Client: The target is a TIGR01244 family phosphatase from Brevundimonas.

Target sequence: MHEPKQLDFATFASGQLTPADVPLLQEHGFASLVNHRPEDEEIGQPASEAIRIAAETAGLRYVHLPVSGMPDAVAVQGTAEVLAALQPGEKVLMFCRSGMRSTAAWALARRSQGADPDTLREAAANAGYDLSRLPL

Starting antibody Fv: VH: EVQLVQSGAEVKKPGASVKVSCKASGYTFTDYVMHWVRQAPGQGLEWIGGIALADGRAFYRRKFQGRVTMTADTSTSTVYMELSSLRSEDTAVYYCARVHEYSYNSLGYWGQGTLVTVSS VL: DVQVTQSPSSLSASVGDRVTITCRSSQSNPRDYFDNPLSWYLHKPGKAPQLLIYEASIRASGVPDRFSGSGSGTDFTLTISSLQPEDFATYYCQQQYGLTLTFGQGTKVEIK

Predicted starting complex, target first:
């Protein structure tokens, strides 16, 4: 399993997950899972439906918000809604192929909620994601 | 240690089929994708297709669609590639290759290769 | 559909030389704004290909640090900072578009 990288108090990003990884997320205290990866980007990519079934079986909320390249308004709004729905103490893991698109979607969602752009870039960089090319 | 061991060299006549095996060891077989790549004499590397071992779904380069079949036997950790209606231009070394742990579009581990010669 | 072209097709070099090989694709990968899914391989006659670089710039395990990769979009570069005797081989770049993998035509590095 790819190691989740912390973006803020509640939010983590990672590369692609398998259905077998999902019970491990529950054990680490995650309550929510966001899939930012479009279906069928590469051979062997787990289907969103297989991840959803594993997530719901483990008691995690699941949303599929595909991002191709730059996150669009639908993906950003959906990501913001997931973040806003977290209860105190709850954590969310967001993933795509490498975690970059999830980090971009998180940053744009937090930006729409008023977060400072320099703070967002620094948090992403500390997690290993370079957002210098993302307009914030 | 990841190891991919392929079946031995084959000589075939035009119109025949060949089935090359690739036995994997040293990792969880169903966690990864196996690709097949060939190199004809004097030519570059050419991707043929790949098979996801978690569900057995295969995808083939369009050029080979209808002539190639990739299958797997989970009980023996072995992948097979069968190429039918062979022609002389199918003479090549055929490699199985497993994807990299962190990049499934990269071929991190390779079998030793299987020479298939198609001659009249 | 996607064409991947390496340059040069061949070159002659001496031990200790700096070697640069380029890889250009006819289309950028839709993900390449944030991701660089390009790989470099070394291939010697009678041996299996060996992964050198993945994700455009990350060295595979056990690959010497004289090998480096760079680039994004449609233009990528493999650099060998100081050529060693074991580096005389054919080098391939490889990209992924949709579900297909595409190799460049190869660059043969020969001893001068």
């Amino acid at each position: 399993m790819h190691e989740p990288k912390q973006l803020d108090f509640a939010t983590f990003a990672s590369g692609q997950l398998t259905p077998a990884d999902v019970p491990l997320l529950q054990e680490h205290g995650f309550a929510s899972l966001v899939n930012h990866r479009p279906e069928d980007e590469e051979i062997g990519q787990p289907a969103s439906e297989a991840i959803r079934i594993a997530a719901e079986t483990a008691g995690l909320r699941y949303v599929h918000l595909p991002v191709s390249g730059m996150p669009d308004a639908v993906a950003v709004q959906g990501t913001a809604e997931v973040l806003a729905a977290l209860q105190p103490g709850e954590k969310v893991l967001m993933f795509c192929r490498s975690g970059m698109r999830s980090t971009a979607a998180w940053a744009l969602a937090r930006r729409s909620q008023g977060a400072d752009p320099d703070t967002l870039r620094e948090a992403a960089a500390n997690a290993g994601y370079d957002l210098s090319r993302l307009p914030l | 240690e990841v190891q991919l061991v392929q079946s031995g060299a084959e000589v075939k006549k035009p119109g025949a089929s060949v089935k090359v095996s690739c036995k994997a060891s040293g990792y969880t077989f169903t966690d990864y994708v196996m690709h097949w790549v060939r190199q004809a004499p004097g030519q570059g590397l050419e991707w043929i297709g790949g098979i996801a071992l978690a569900d057995g779904r295969a995808f083939y380069r369009r050029k080979f669609q209808g002539r190639v079949t990739m299958t797997a036997d989970t009980s023996t950790s072995t992948v097979y590639m069968e190429l039918s209606s062979l022609r002389s231009e199918d003479t090549a070394v055929y490699y199985c290759a497993r994807v990299h742990e962190y990049s499934y579009n990269s071929l991190g581990y390779w079998g030793q290769g299987t020479l298939v010669t198609v001659s009249s | 559909d996607v064409q991947v072209t390496q340059s040069p097709s061949s070159l002659s070099a001496s031990v200790g030389d700096r070697v640069t090989i380029t890889c250009r694709s006819s289309q950028s990968n839709p993900r390449d704004y944030f991701d660089n899914p390009l790989s470099w391989y070394l291939h010697k006659p009678g041996k299996a290909p060996q992964l050198l670089i993945y994700e455009a710039s990350i060295r595979a395990s056990g690959v010497p640090d004289r090998f480096s990769g760079s680039g994004s979009g449609t233009d990528f570069t493999l650099t060998i900072s100081s050529l060693q005797p074991e580096d005389f081989a054919t080098y391939y770049c490889q990209q992924q578009y949709g579900l297909t993998l595409t190799f460049g035509q190869g660059t043969k590095v020969e001893i001068k």

Consultant: All the structures and binding effects discussed here are computed predictions, not laboratory measurements.

Client: Numbering each chain sequentially, with H: for heavy, L: for light and no prefix for the target, what happens with V to L at position H:33, N to W at H:105, Y to W at L:33 and Q to Y at L:96?

Consultant: Predicted affinity is far lower, so the starting design remains the current lead. In it, H:V33 rests against I43, H:N105 grazes E42 and R97, L:Y33 lies against M70 and hydrogen-bonds with R133, and L:Q96 bonds to the E41 backbone. The mutant cannot be placed reliably on the target. Every swap adds bulk, which suggests crowding, but none can be blamed individually.

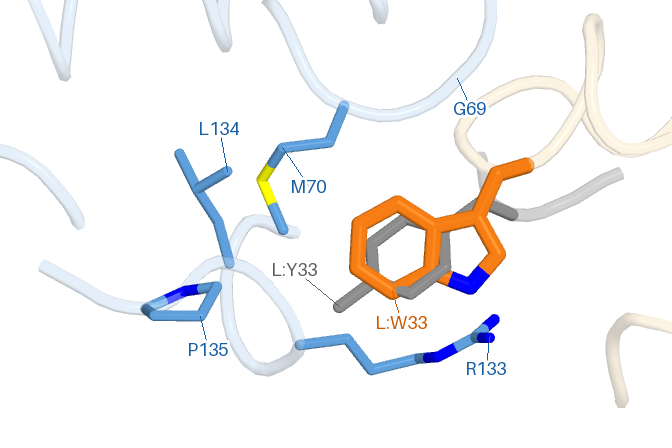
Y to W at position L:33, with the old side chain gray, the new one orange, and target residues including M70, R133 and L134 blue. Only one of the repeated predictions is pictured each time, with dashes for its possible hydrogen bonds; the text goes by what most predictions agree on, which may be fewer bonds.

Client: What about V to A at position H:33?

Consultant: The modelled interface improves greatly, and this becomes the current lead. Alanine keeps valine's contact with I43, while H:H35 now reaches I43 too, H:Y104 meets G44, and H:N105 hydrogen-bonds to E42. Removing valine's branches probably lets this target loop settle closer to the heavy chain.

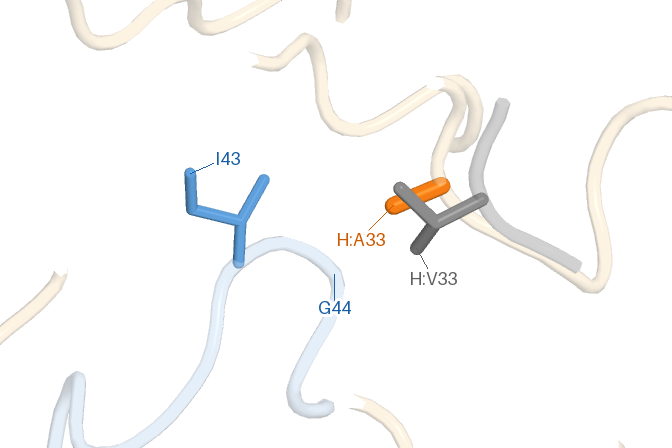
V to A at position H:33, beside target I43 and G44.

Client: And Y to R at position H:104?

Consultant: That mutant has much lower predicted affinity than the current lead. The tyrosine, in CDR-H3, lies against E42 and G44. Arginine only brushes E42, and the hydrogen bond from H:N105 to E42 disappears. A positive charge might seem suited to a neighboring glutamate, but no salt bridge forms to replace the ring's packing.

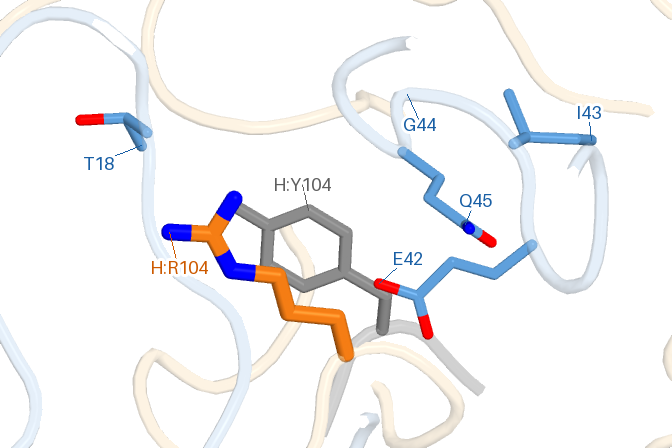
Y to R at position H:104, with target E42, I43, G44 and Q45.

Client: How does a mutant fare with R to T at position H:57, F to R at H:59, S to L at H:103 and D to E at L:35?

Consultant: The modelled interface deteriorates sharply. H:T57 loses the arginine's salt bridge to D40, and H:R59 puts a charged side chain against hydrophobic I43, where phenylalanine sat. H:N105 trades its hydrogen bond to E42 for a backbone one and also bonds to R97. There are other gains: H:L103 presses against R97 and S98, where serine only skimmed R97, and L:E35 keeps aspartate's contacts while adding a salt bridge to R101. The CDR-H2 changes may outweigh these, though the swaps cannot be separated.

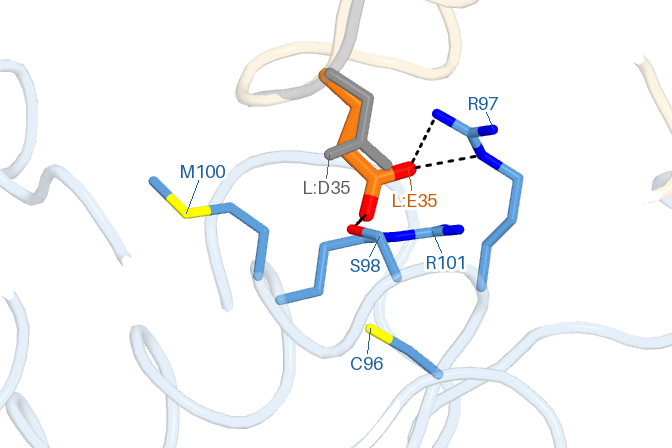
D to E at position L:35, with target R97, S98 and R101.

Client: What does G to Q at position H:50 do?

Consultant: It leaves predicted affinity far lower. This CDR-H2 glycine sits at the very edge of contact with I43. The mutant has no dependable modelled arrangement, so its contacts are unknown, but a side chain here plausibly takes up room that I43 needs.

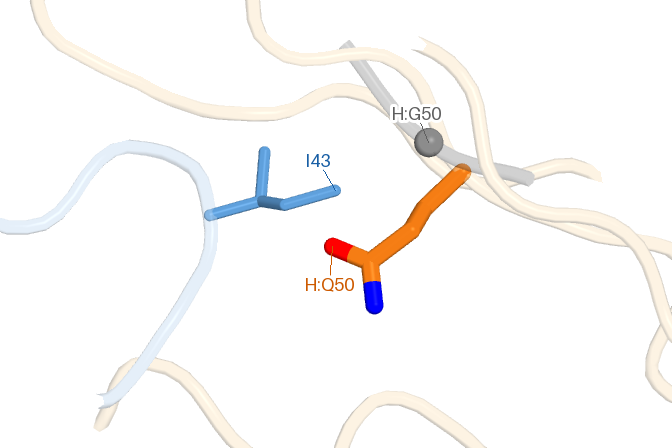
G to Q at position H:50, near target I43.

Client: Suppose we combine A to V at position H:33, N to S at H:105, R to Y at L:31 and Y to E at L:33.

Consultant: The modelled interface deteriorates badly. H:V33 still touches I43, but reverses a swap that helped greatly by itself. L:E33 gives up tyrosine's packing with M70 and R133 and its backbone hydrogen bond to R133, while H:Y104 loses its packing with E42. On the other hand, H:S105 bonds to R97 and, through backbone, to asparagine's former partner E42, and L:Y31 extends the contact with E41 to R97 and R101. The swaps at H:33 and L:33 are reasonable suspects, although neither is isolated here.

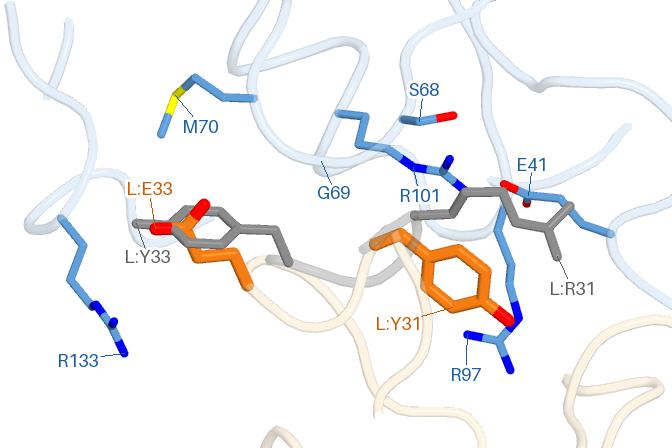
R to Y at position L:31 and Y to E at L:33, with target E41, M70, R97, R101 and R133.

Client: What of D to N at position H:55, Y to G at H:104, N to S at H:105 and D to L at L:32?

Consultant: Predicted affinity is higher, and all four swaps pass into the current lead. L:L32 leans on R97, where aspartate had no lasting contact, and H:S105 hydrogen-bonds to R97 in place of asparagine's bond to E42. H:G104 surrenders the ring's packing with E42 and G44, and H:55 has no consistent target contact either way. Nearby, L:R31 leaves E41 and makes a backbone-to-backbone hydrogen bond with G69, while L:D35 loses its packing against R97. Leucine may suit the hydrocarbon stretch of that arginine, but the credit belongs to the group.

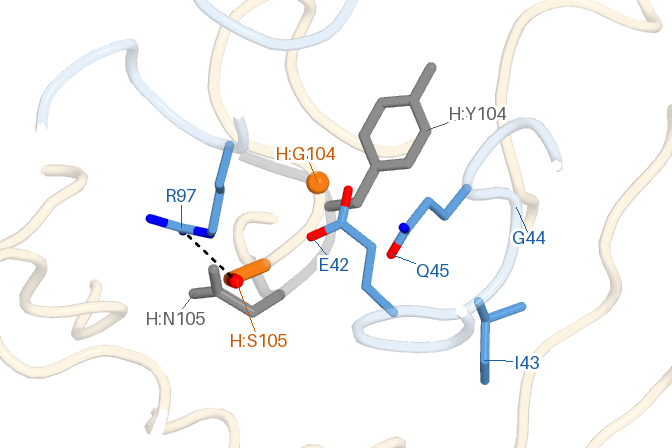
Y to G at position H:104 and N to S at H:105, with target E42, G44 and R97.

Client: How about I to V at position H:51?

Consultant: Predicted affinity is essentially unchanged, and the current lead keeps isoleucine. Either residue makes only glancing contact with I43, so trimming a carbon here probably changes little that the target encounters.

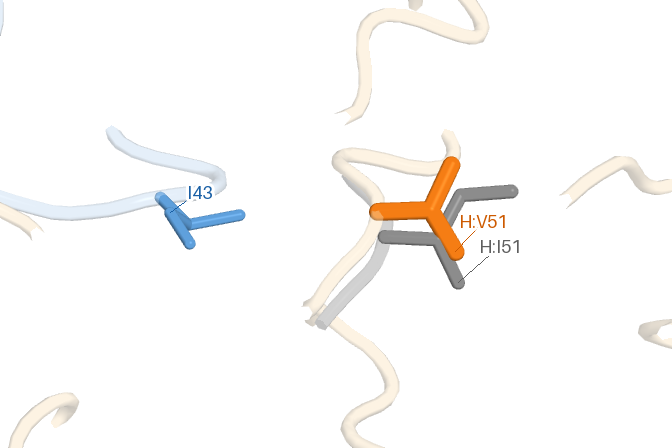
I to V at position H:51, near target I43.

Client: And G to K at position H:104?

Consultant: Much lower predicted affinity follows. Lysine lies against E42, which glycine hardly reaches, but forms no salt bridge. The added contact does not explain the loss. Together with the arginine result, it suggests that long, positively charged side chains are poorly accommodated here.

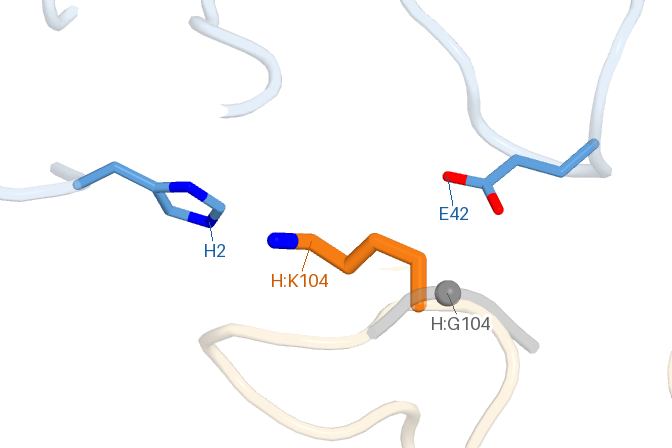
G to K at position H:104, with target H2 and E42.

Client: What about G to F at position H:104?

Consultant: The modelled interface holds about level, so glycine stays. Phenylalanine spreads across E42, G44 and Q45, and H:S105 gains a backbone hydrogen bond to E42. Those additions bring no net benefit over glycine's faint touch on E42, so a ring appears to be tolerated but dispensable.

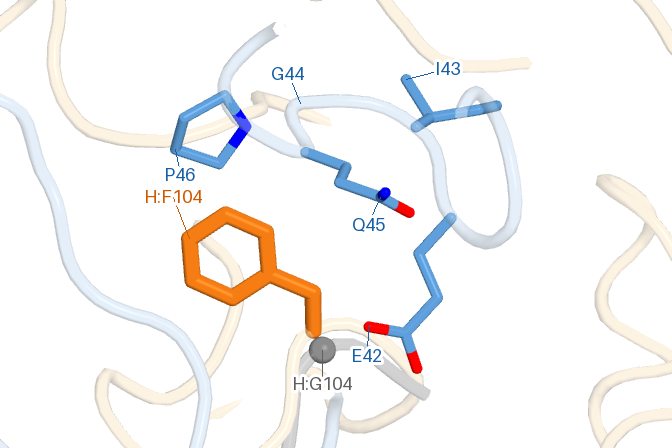
G to F at position H:104, with target E42, G44 and Q45.

Client: What comes of R to E at position L:31?

Consultant: The modelled interface improves, making this mutant the current lead. Both residues use their backbone to hydrogen-bond with G69 and R101, so those links survive the charge reversal. The new contact comes from nearby L:F34, which now nestles against R101. Removing a positive charge may help CDR-L1 approach this arginine-rich patch, although the glutamate makes no salt bridge of its own.

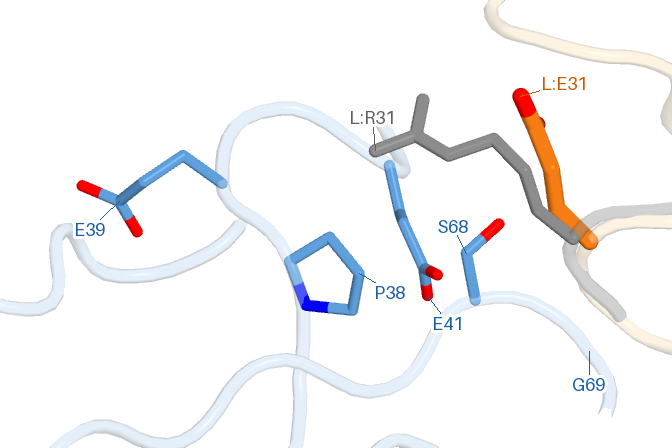
R to E at position L:31, with target E41, S68 and G69.

Client: And Y to N at position L:33?

Consultant: Here predicted affinity is far lower. Tyrosine covers G69, M70 and R133 and makes a backbone hydrogen bond to R133. Asparagine instead bonds to the G69 backbone and touches R101, while L:F34 loses L134. The small polar residue seems unable to replace the ring's broad surface or hold the neighboring phenylalanine in place.

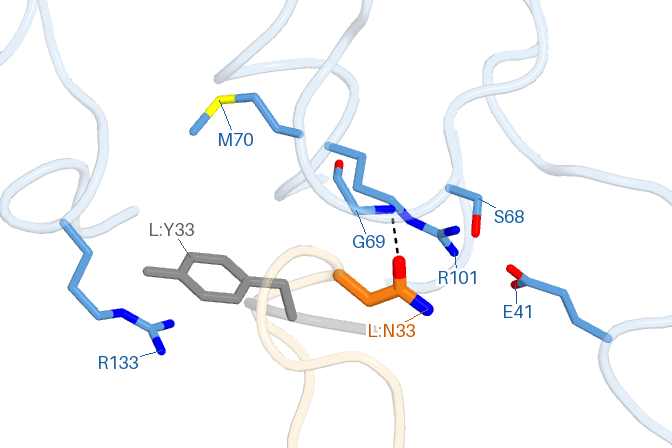
Y to N at position L:33, with target G69, M70, R101 and R133.

Client: How does A to T at position H:33 turn out?

Consultant: The modelled interface deteriorates. Threonine keeps the contact with I43 and adds a hydrogen bond to its backbone, but H:H35 no longer reaches I43. Like valine, threonine branches close to the backbone, and that bulk probably costs more than the new bond returns.

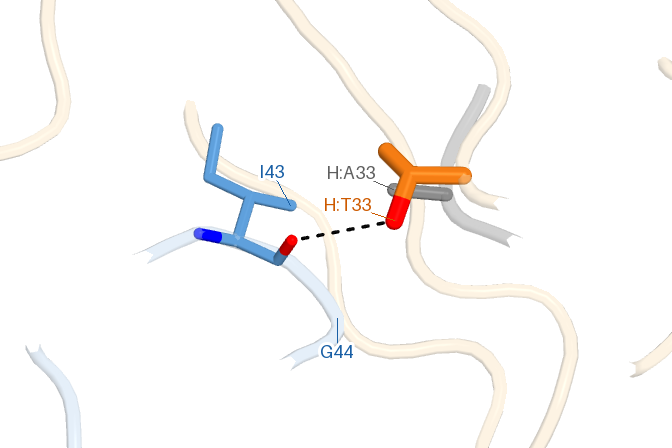
A to T at position H:33, beside target I43 and G44.

Client: What happens with G to D at position H:50?

Consultant: Predicted affinity comes out much lower. Aspartate presses on I43, which glycine scarcely meets. I43 then contacts H:A52 and loses both H:A33 and H:H35, and L:F34 parts from R101. The inference matches that for glutamine: a polar side chain here displaces I43 from its preferred seat.

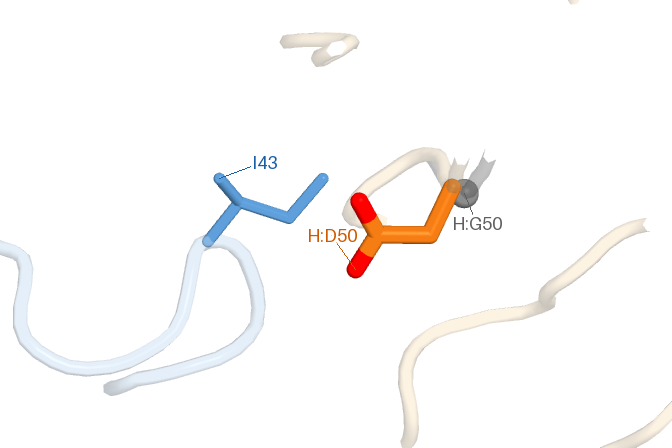
G to D at position H:50, near target I43.

Client: And A to V at position H:52, F to Y at H:59, E to Q at L:31 and L to K at L:99?

Consultant: Together they give lower predicted affinity, so the current lead stands. H:V52 turns a marginal approach to I43 and G44 into packing, and H:Y59 retains I43. L:Q31 keeps the backbone bonds, touches E41 and S68, and hydrogen-bonds to E41. L:K99 holds leucine's contacts with E42 and I43 and adds a salt bridge to D40. Against these gains, L:F34 loses R101. Placing polar groups around I43 may carry a cost, but the contacts do not settle the cause.

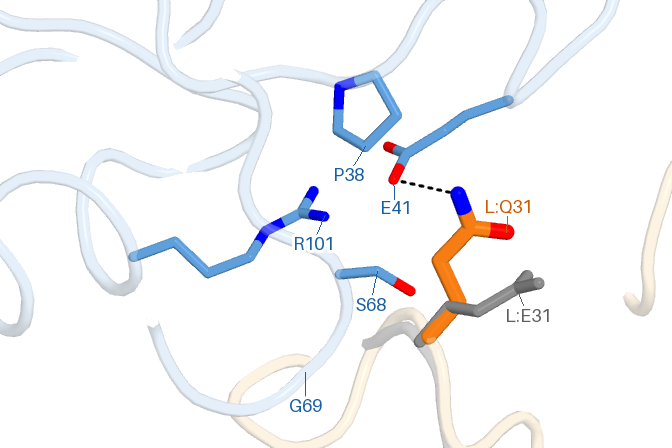
E to Q at position L:31, with target E41, S68, G69 and R101.

Client: Which design ranks best overall?

Consultant: The one that adds R to E at position L:31, whose predicted affinity is far higher than the starting design's. It also carries V to A at H:33, D to N at H:55, Y to G at H:104, N to S at H:105 and D to L at L:32.

Its sequence: VH: EVQLVQSGAEVKKPGASVKVSCKASGYTFTDYAMHWVRQAPGQGLEWIGGIALANGRAFYRRKFQGRVTMTADTSTSTVYMELSSLRSEDTAVYYCARVHEYSGSSLGYWGQGTLVTVSS VL: DVQVTQSPSSLSASVGDRVTITCRSSQSNPELYFDNPLSWYLHKPGKAPQLLIYEASIRASGVPDRFSGSGSGTDFTLTISSLQPEDFATYYCQQQYGLTLTFGQGTKVEIK

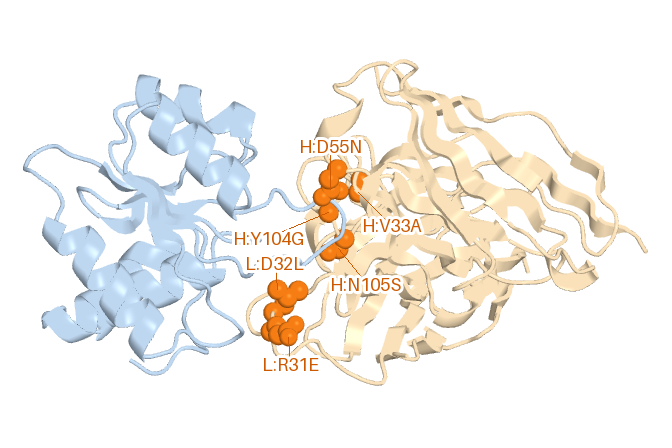
The whole final complex, with the target pale blue, the binder pale orange, and side chains that differ from the start as orange spheres.

Client: So what does this target want from a binder?

Consultant: The predictions favor a roomy, largely nonpolar seat for I43, formed by H:A33, H:H35, H:F59 and L:L99, with glycine at H:50 leaving space. L:Q96 hydrogen-bonds to the nearby E41 backbone, and H:Y102 rests on the target's H2.

In CDR-L1 they favor aromatic rings: L:Y33 across G69, M70 and R133, and L:F34 among M70, M100, R101, A104 and L134. Glutamate is preferred to arginine at L:31, where the backbone does the bonding. Around R97, the best design offers salt bridges from acidic L:D35 and L:E55, a hydrogen bond from H:S105 and nonpolar contact from L:L32, though their separate contributions are unresolved.

The predictions argue against branched residues at H:33, glutamine or aspartate at H:50, a small polar replacement for L:Y33, and positive charge at H:104, where glycine and phenylalanine serve about equally. They also warn against adding a hydrogen bond or salt bridge at the expense of the packing around I43 or the CDR-L1 rings.